# Mutating a minibinder against a DUF4375 protein

The target is a DUF4375 domain-containing protein from Flavobacteriaceae.

Target sequence: MKYISLLLCFFITTSLFSQTSSQYETPTKQQLDSLTTKLETLFMKDQTFRRIYIEAENKLGADSDAYEYFWEVVEAQDKVLEKELIDILDKYGWLGISQVGRLANGTQWSVLQHGTVASKEKYAPLLKASVLNNESQAIHYARLIDRMLLNSDRLQLYGTQINYATHTPTFYELKDPEFVDKRRNELGLDSIEEFARSNKIEWSIKQKQ

Starting binder sequence: MTGKEYLKSLPDDEAQMVMLLAIMKPDIDVDNMDDLEELLEDIRKDPTLISVGKEVMSMYLELYGLTDEDVMENAM

Modelled complex:
Amino acid sequence: MKYISLLLCFFITTSLFSQTSSQYETPTKQQLDSLTTKLETLFMKDQTFRRIYIEAENKLGADSDAYEYFWEVVEAQDKVLEKELIDILDKYGWLGISQVGRLANGTQWSVLQHGTVASKEKYAPLLKASVLNNESQAIHYARLIDRMLLNSDRLQLYGTQINYATHTPTFYELKDPEFVDKRRNELGLDSIEEFARSNKIEWSIKQKQ
Amino acid sequence: MTGKEYLKSLPDDEAQMVMLLAIMKPDIDVDNMDDLEELLEDIRKDPTLISVGKEVMSMYLELYGLTDEDVMENAM
């Protein structure tokens, strides 16, 4: 009876791992070059409009139909980019820094960051595995999780999401804020106090182990 | 026809490129049809969203004194 239970657990674990690892194609060098170019194109589409939103507001007028259209373009493009990214991820999995470089690697996160909660939930494990293999940036995973949680009306875990609507910047509410550095350290992130200082946020919560 | 109505009348890719350049170029009046038509004519000579996006990002970086690494670190 005891040995039967052990064998059953072993087979279940082995089968689950095997199915997961066989799901993705290994890209060739030529395919990696093409994917790098594709991802860098997605980065330009994802970031260019977002980067100039202050200039757009000033030039077009905050209450203008043109500025409303500007954001409609951004939102429509987010959906297109999400689909293009999902097609890549479903075929190849998360592409690492050593495969496509830092810019193309980071694009996978930035596009997913602007995608649906469902897509964030589905693909966050791929990014986490990539981070743990030193093939993606830990801050990207932390931002993805925190955005997903806040968009689900839950408390953030890593303190990456900042409320700029206050007189001075503040963190959106953290789960168990006395343990945030334990969670950040598990990913290899700097302390919350260092992050707060860089963003001009007051932080005074003593950290526990 | 206003500049905004003109932009909405264009194919999506061209409207995006004209809008990006019109926002970032100080000499362009978004409500001046001749200004927008000039931009569109220039875009149609070399019509890639990548090249327009790179030009606009370069102008943004120069405006704020930022580097490529700053853009990646603070991706929005």
């Amino acid at each position: 009876m005891k040995y039967i239970s052990l064998l059953l657990c072993f087979f279940i674990t082995t089968s689950l791992f095997s199915q997961t690892s066989s799901q993705y194609e290994t890209p060739t060098k030529q395919q990696l070059d093409s994917l790098t170019t594709k991802l860098e194109t997605l980065f330009m589409k994802d970031q260019t409009f977002r980067r100039i939103y202050i200039e757009a507001e000033n030039k077009l007028g905050a209450d203008s139909d043109a500025y409303e259209y500007f954001w409609e373009v951004v939102e429509a493009q987010d959906k297109v980019l999400e689909k293009e990214l999902i097609d890549i991820l479903d075929k190849y999995g998360w592409l690492g820094i050593s495969q496509v470089g830092r810019l193309a690697n980071g694009t996978q996160w930035s596009v997913l960051q602007h995608g649906t909660v469902a897509s964030k939930e589905k693909y966050a494990p791929l990014l986490k595995a990539s981070v743990l293999n030193n093939e993606s940036q830990a801050i990207h995973y932390a931002r993805l999780i925190d955005r997903m949680l806040l968009n689900s009306d839950r408390l953030q875990l890593y303190g990456t999401q900042i409320n700029y609507a206050t007189h001075t910047p503040t963190f959106y509410e953290l789960k168990d804020p006395e343990f945030v550095d334990k969670r950040r350290n598990e990913l290899g992130l700097d302390s919350i106090e260092e992050f707060a200082r860089s963003n001009k946020i007051e932080w005074s919560i003593k950290q526990k182990q | 026809m206003t500049g905004k109505e003109y932009l909405k009348s264009l194919p999506d890719d061209e409207a995006q490129m004209v809008m990006l350049l019109a926002i970032m170029k100080p000499d362009i009046d978004v409500d001046n049809m001749d200004d927008l038509e000039e931009l569109l004519e220039d875009i149609r000579k070399d019509p890639t969203l990548i090249s327009v996006g790179k030009e606009v990002m370069s102008m943004y970086l120069e405006l704020y004194g930022l580097t490529d690494e700053d853009v990646m670190e603070n991706a929005m």

Every structure and binding outcome here is computed rather than measured.

## Round 1: A15I and A22F

In the starting binder, our baseline, Ala15 grazes target Tyr69, and Ala22's backbone hydrogen-bonds to target Lys59. How do A15I and A22F affect recognition?

Result: Predicted recognition suffers greatly, and no reliable binding pose emerges. Crowding is plausible, but neither mutation can be singled out.

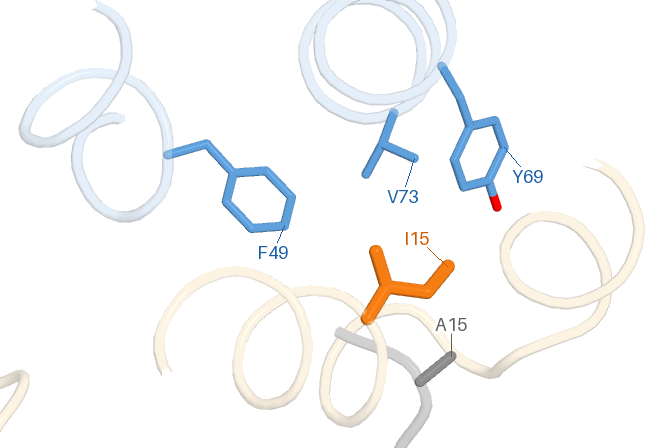
A15I near target Phe49, Tyr69 and Val73, with the old side chain gray, the new one orange and target residues blue. These views use one predicted model apiece and draw its polar contacts as dashes; the text counts only contacts that most of the models share.

## Round 2: Q16I

Binder Gln16 lies against target Phe49 and Val73 and hydrogen-bonds to Gln77. Is Q16I better, worse or the same?

Result: Worse, by prediction. Isoleucine keeps the hydrophobic contacts but loses the hydrogen bond, suggesting that polarity matters here.

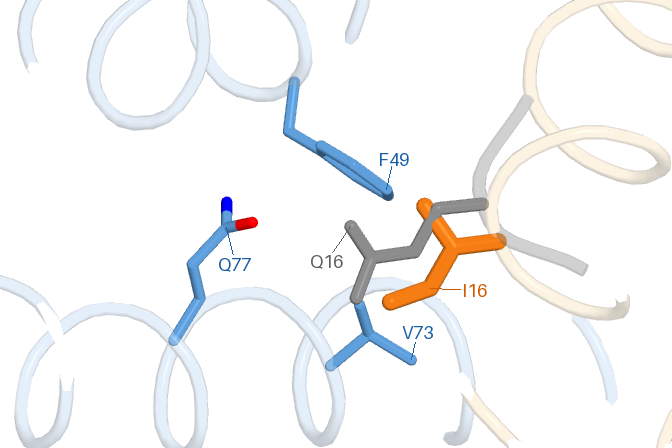
Q16I with target Phe49, Val73 and Gln77.

## Round 3: K54L and L63R

Binder Lys54 touches target Met44, and binder Leu63 touches target Glu55. Do K54L and L63R damage the interface?

Result: Yes, predicted binding suffers. Both contacts persist and Arg63 adds a salt bridge to Glu55, so the contacts leave the decline unexplained.

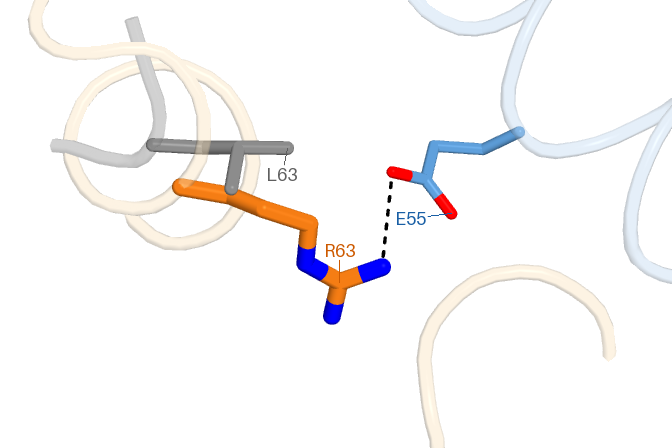
L63R beside target Glu55.

## Round 4: L20R and M24Y

Binder Leu20 meets target Thr48 and Phe49; binder Met24 meets target Ile52 and Glu55. Is binding preserved, improved or reduced following L20R and M24Y?

Result: Greatly reduced in the prediction, with no dependable pose. A buried charge, an oversized ring or both could be responsible.

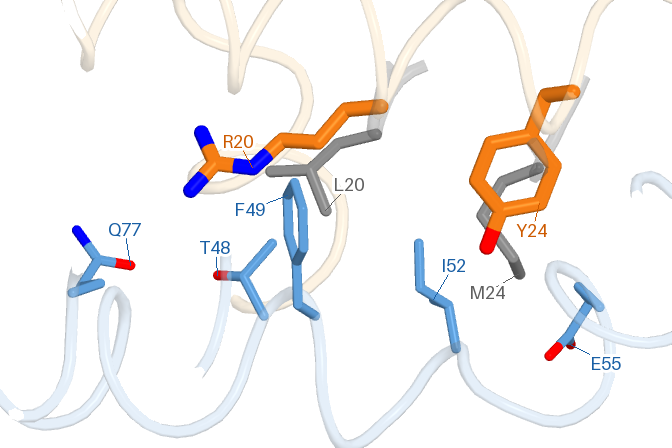
L20R and M24Y with target Thr48, Phe49, Ile52 and Glu55.

## Round 5: K25W

Lys25, in a binder loop, hydrogen-bonds through its backbone to target Lys59. Does binding get worse or better with K25W?

Result: Far worse, as modelled, and the binder's placement becomes uncertain. A backbone contact hardly explains this, though tryptophan may disturb the loop.

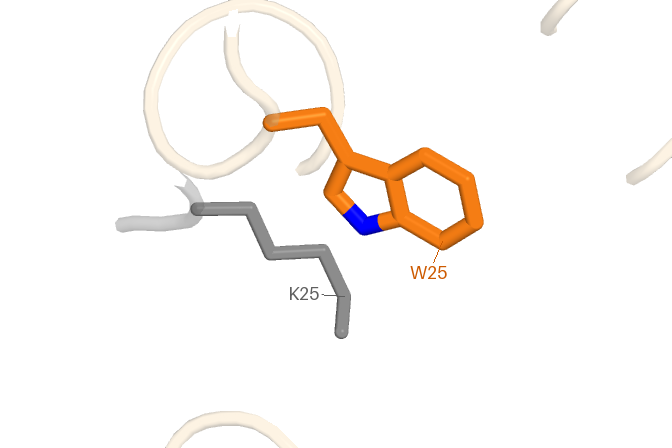
K25W, with no target residue near enough to draw.

## Round 6: Y60I and M76L

Binder Tyr60 rests on target Arg51 and Ile52. The binder's terminal Met76 touches target Arg50, Arg51 and Tyr53, its backbone bonding to Gln47 and His114. What do Y60I and M76L do to recognition?

Result: Predicted recognition suffers badly, leaving no convincing pose. Either mutation might loosen the fit around Arg51.

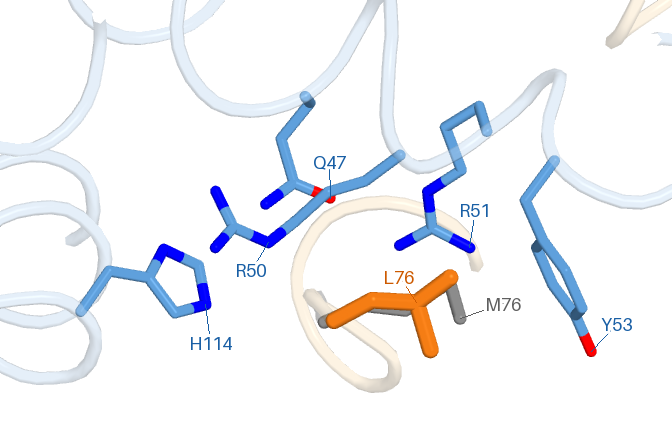
M76L with target Gln47, Arg50, Arg51, Tyr53 and His114.

## Round 7: D68M and M72I

In binder helix 5, Asp68 has no lasting target contact, while Met72 touches target Phe43, Leu103 and Gly106. How does D68M with M72I compare with the baseline, still the starting design?

Result: Better, by prediction, and this becomes the baseline. Both new side chains contact Phe43 and Leu103, probably covering that hydrophobic patch more fully, though their contributions cannot be separated. Elsewhere, binder Lys4 gains salt bridges and binder Tyr60 a hydrogen bond.

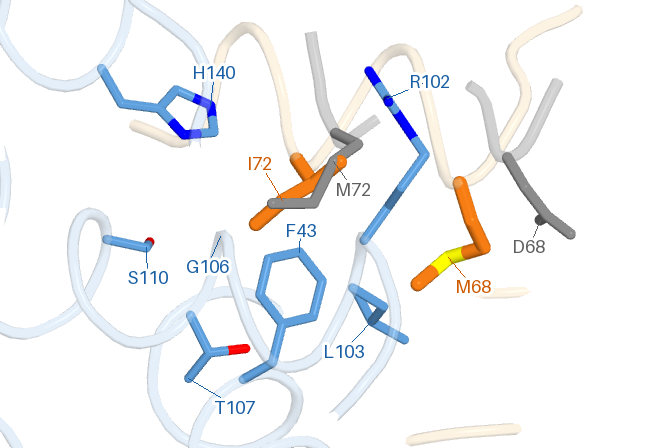
D68M and M72I near target Phe43, Leu103 and Gly106.

## Round 8: Q16F and Y60H

Binder Gln16 touches target Phe49 and Val73, now without its Gln77 bond. Binder Tyr60 lies against target Ile52 and Arg51, hydrogen-bonding to the latter. Do Q16F and Y60H harm the interface?

Result: Yes, predicted binding suffers severely, with no trustworthy pose. Phenylalanine may crowd its site, or histidine may cover too little.

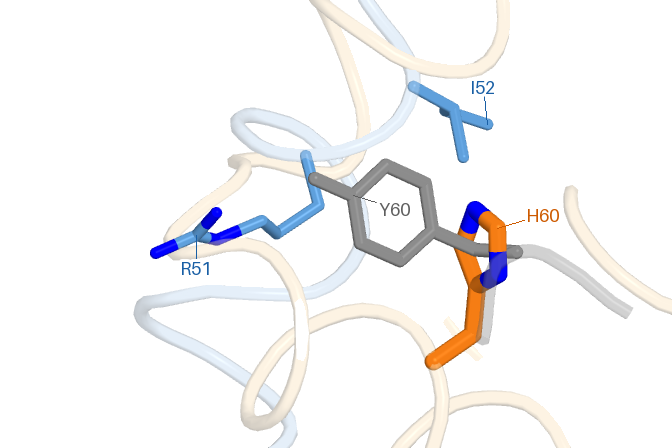
Y60H laid onto the earlier design's pose, with target Arg51 and Ile52.

## Round 9: I23V and N74T

Binder Ile23 nestles among target Ile52, Glu55, Ala56, Leu60 and Phe70. Binder Asn74 hydrogen-bonds to target Arg143 and, through its backbone, Arg51. Do I23V and N74T preserve, improve or reduce binding?

Result: Predicted binding is preserved, and the baseline stays. Valine loses Phe70, while threonine keeps the backbone bond and trades Arg143 for another bond to Arg51. These changes may be minor or may cancel.

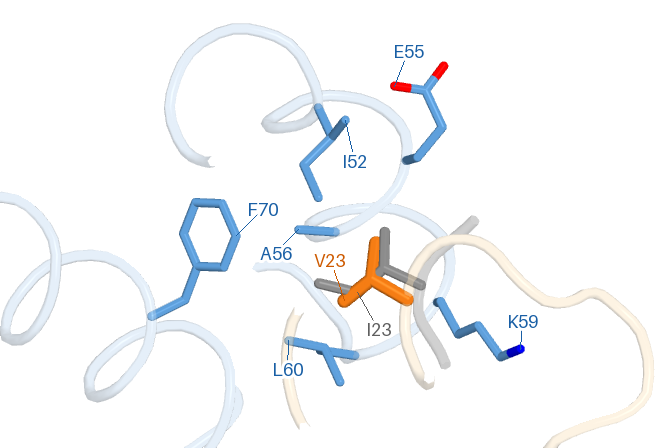
I23V among target Ile52, Glu55, Ala56, Leu60 and Phe70.

## Round 10: K4R and M24V

Binder Lys4 touches target Asp65 and Tyr69 and forms salt bridges with Glu68 and Glu72. Binder Met24 meets target Ile52 and Glu55. Is binding worse or better with K4R and M24V?

Result: Worse, as computed. Arginine holds no steady contact despite keeping the charge, and valine, probably too short, retains only Ile52. Either loss could matter.

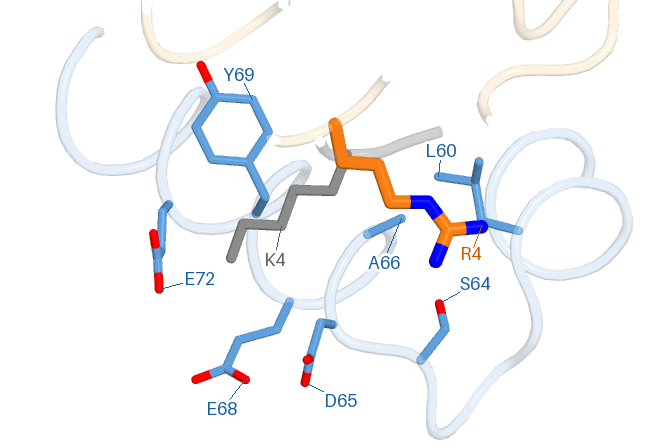
K4R near target Asp65, Glu68, Tyr69 and Glu72.

## Round 11: Q16F and K25Q

Binder Gln16 contacts target Phe49 and Val73, and binder Lys25's backbone bonds to target Lys59. How does recognition respond to Q16F and K25Q?

Result: It is predicted to suffer greatly. Those contacts survive and phenylalanine reaches target Gln77, but binder Met19 loses Phe49, perhaps displaced by the ring.

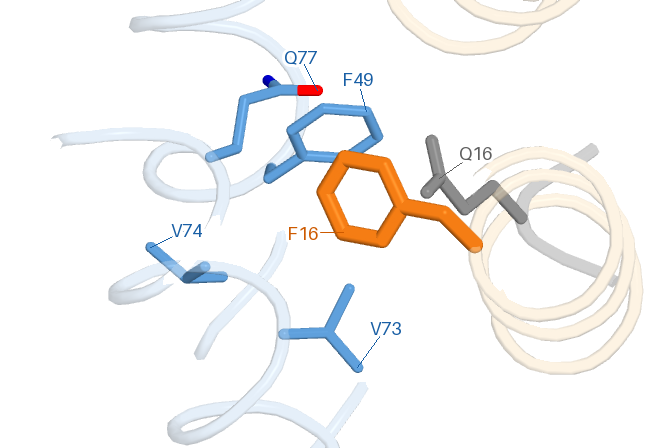
Q16F with target Phe49, Val73, Val74 and Gln77.

## Round 12: L20A

Leu20, in binder helix 2, sits against target Thr48 and Phe49. Is L20A better than the baseline, worse or the same?

Result: Worse, by prediction. Alanine keeps only Phe49, and binder Lys4 also loses contacts. Leucine's bulk probably helps seat the helix.

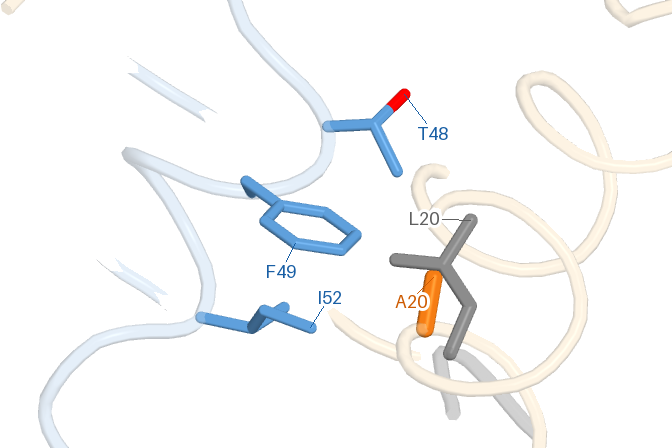
L20A with target Thr48, Phe49 and Ile52.

## Round 13: G53I

Gly53, in binder helix 4, only brushes target Met44 and Thr48. Does G53I damage the interface?

Result: No, predicted binding benefits, and G53I joins the baseline. Isoleucine presses against target Met44, Lys45 and Thr48. It probably fills space that glycine leaves empty, and may also steady the helix.

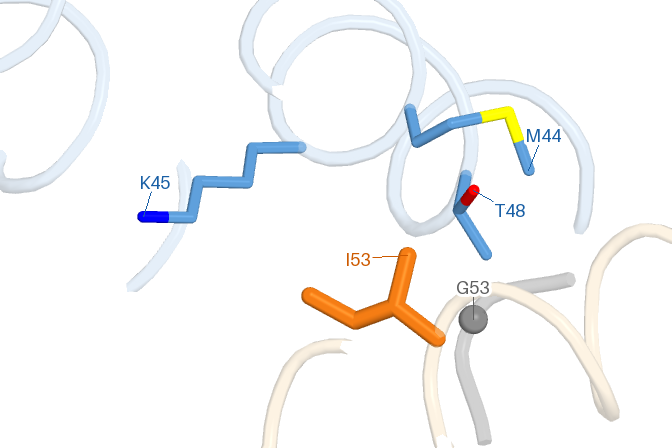
G53I with target Met44, Lys45 and Thr48.

## Round 14: N74I and M76F

Binder Asn74's backbone bonds to target Arg51. Binder Met76 touches target Arg50, Arg51 and Tyr53, with backbone bonds to Gln47 and His114. Is binding preserved, improved or reduced after N74I and M76F?

Result: Preserved, as modelled, so the baseline stays. Of those contacts, only the Gln47 bond disappears, which suggests some tolerance for other side chains here.

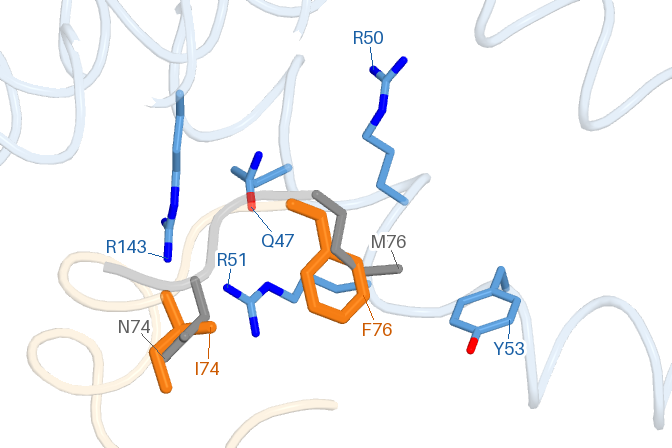
N74I and M76F near target Gln47, Arg50, Arg51 and Tyr53.

## Round 15: V56R and E69R

Binder Val56 touches target Thr48 and Ile52, and binder Glu69 forms a salt bridge with target Arg102. Do V56R and E69R make binding worse or better?

Result: Far worse, by prediction. Arg56 keeps valine's partners, but the salt bridge vanishes and binder Met24 loses its contacts. Crowding at 56 and charge repulsion at 69 are both plausible.

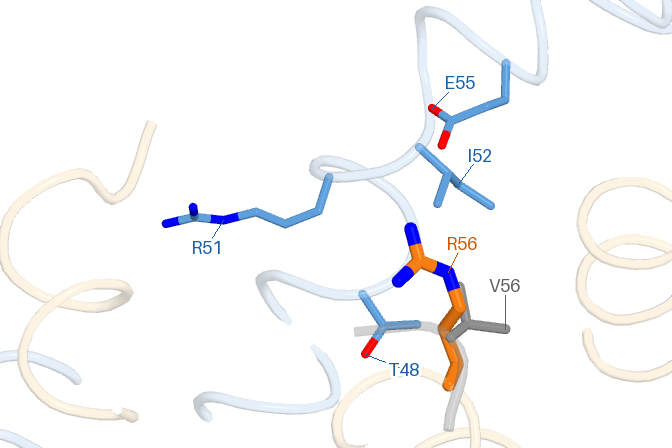
V56R with target Thr48, Arg51, Ile52 and Glu55.

## Round 16: Q16F

Binder Gln16 still rests on target Phe49 and Val73. What does Q16F alone do to recognition?

Result: Predicted recognition suffers greatly. Phenylalanine adds contact with target Gln77, but binder Met19 again loses Phe49, and binder Lys4 loses its bridge to target Glu72. Since isoleucine also fares poorly, this site seems to prefer a flexible, polar side chain.

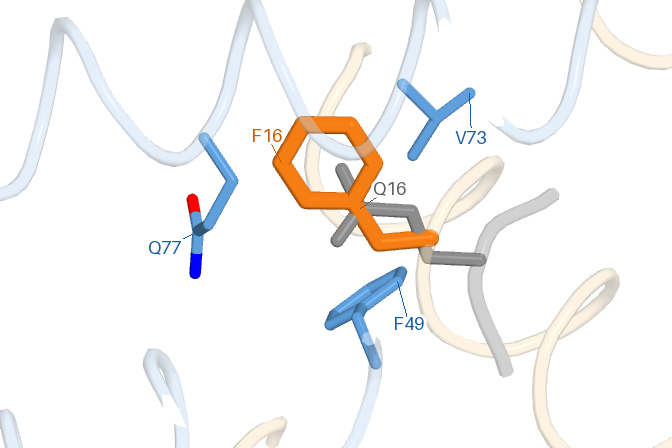
Q16F with target Phe49, Val73 and Gln77.

## What the target wants

The best design carries G53I, D68M and M72I, and is predicted to bind far better than the start, with a confidently modelled interface.

Final binder sequence: MTGKEYLKSLPDDEAQMVMLLAIMKPDIDVDNMDDLEELLEDIRKDPTLISVIKEVMSMYLELYGLTMEDVIENAM

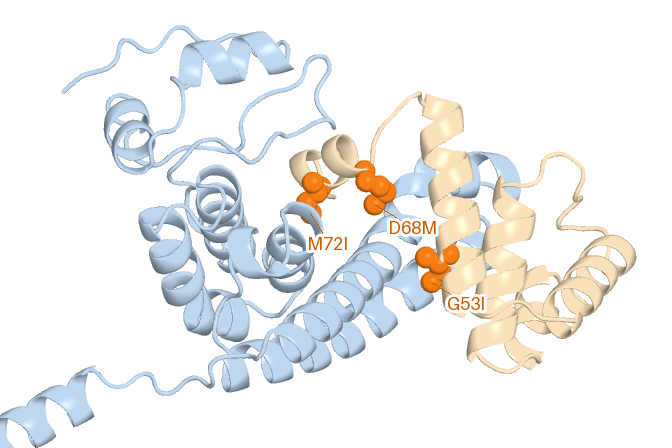
The final complex, with the target pale blue, the binder pale orange and side chains that differ from the start as orange spheres.

The predictions favor broad hydrophobic coverage. Binder Met19, Leu20, Ile23 and Met24 cover the surface around target Phe49 and Ile52. Binder Ile53 fits beside target Met44 and Thr48, while binder Met68 and Ile72, tested only together, cover target Phe43.

Around this core, they favor keeping the binder's polar Gln16, aromatic Tyr60 and compact Val56, along with Lys4 and Glu69 facing opposite charges and the loop backbone holding target Lys59. The evidence for binder positions 4, 24, 56, 60 and 69 comes only from paired mutations.

On the binder, the predictions argue most clearly against isoleucine or phenylalanine at 16, alanine at 20 and tryptophan at 25. Added bulk appears to help where there is room for it, and an extra contact alone does not ensure better predicted binding.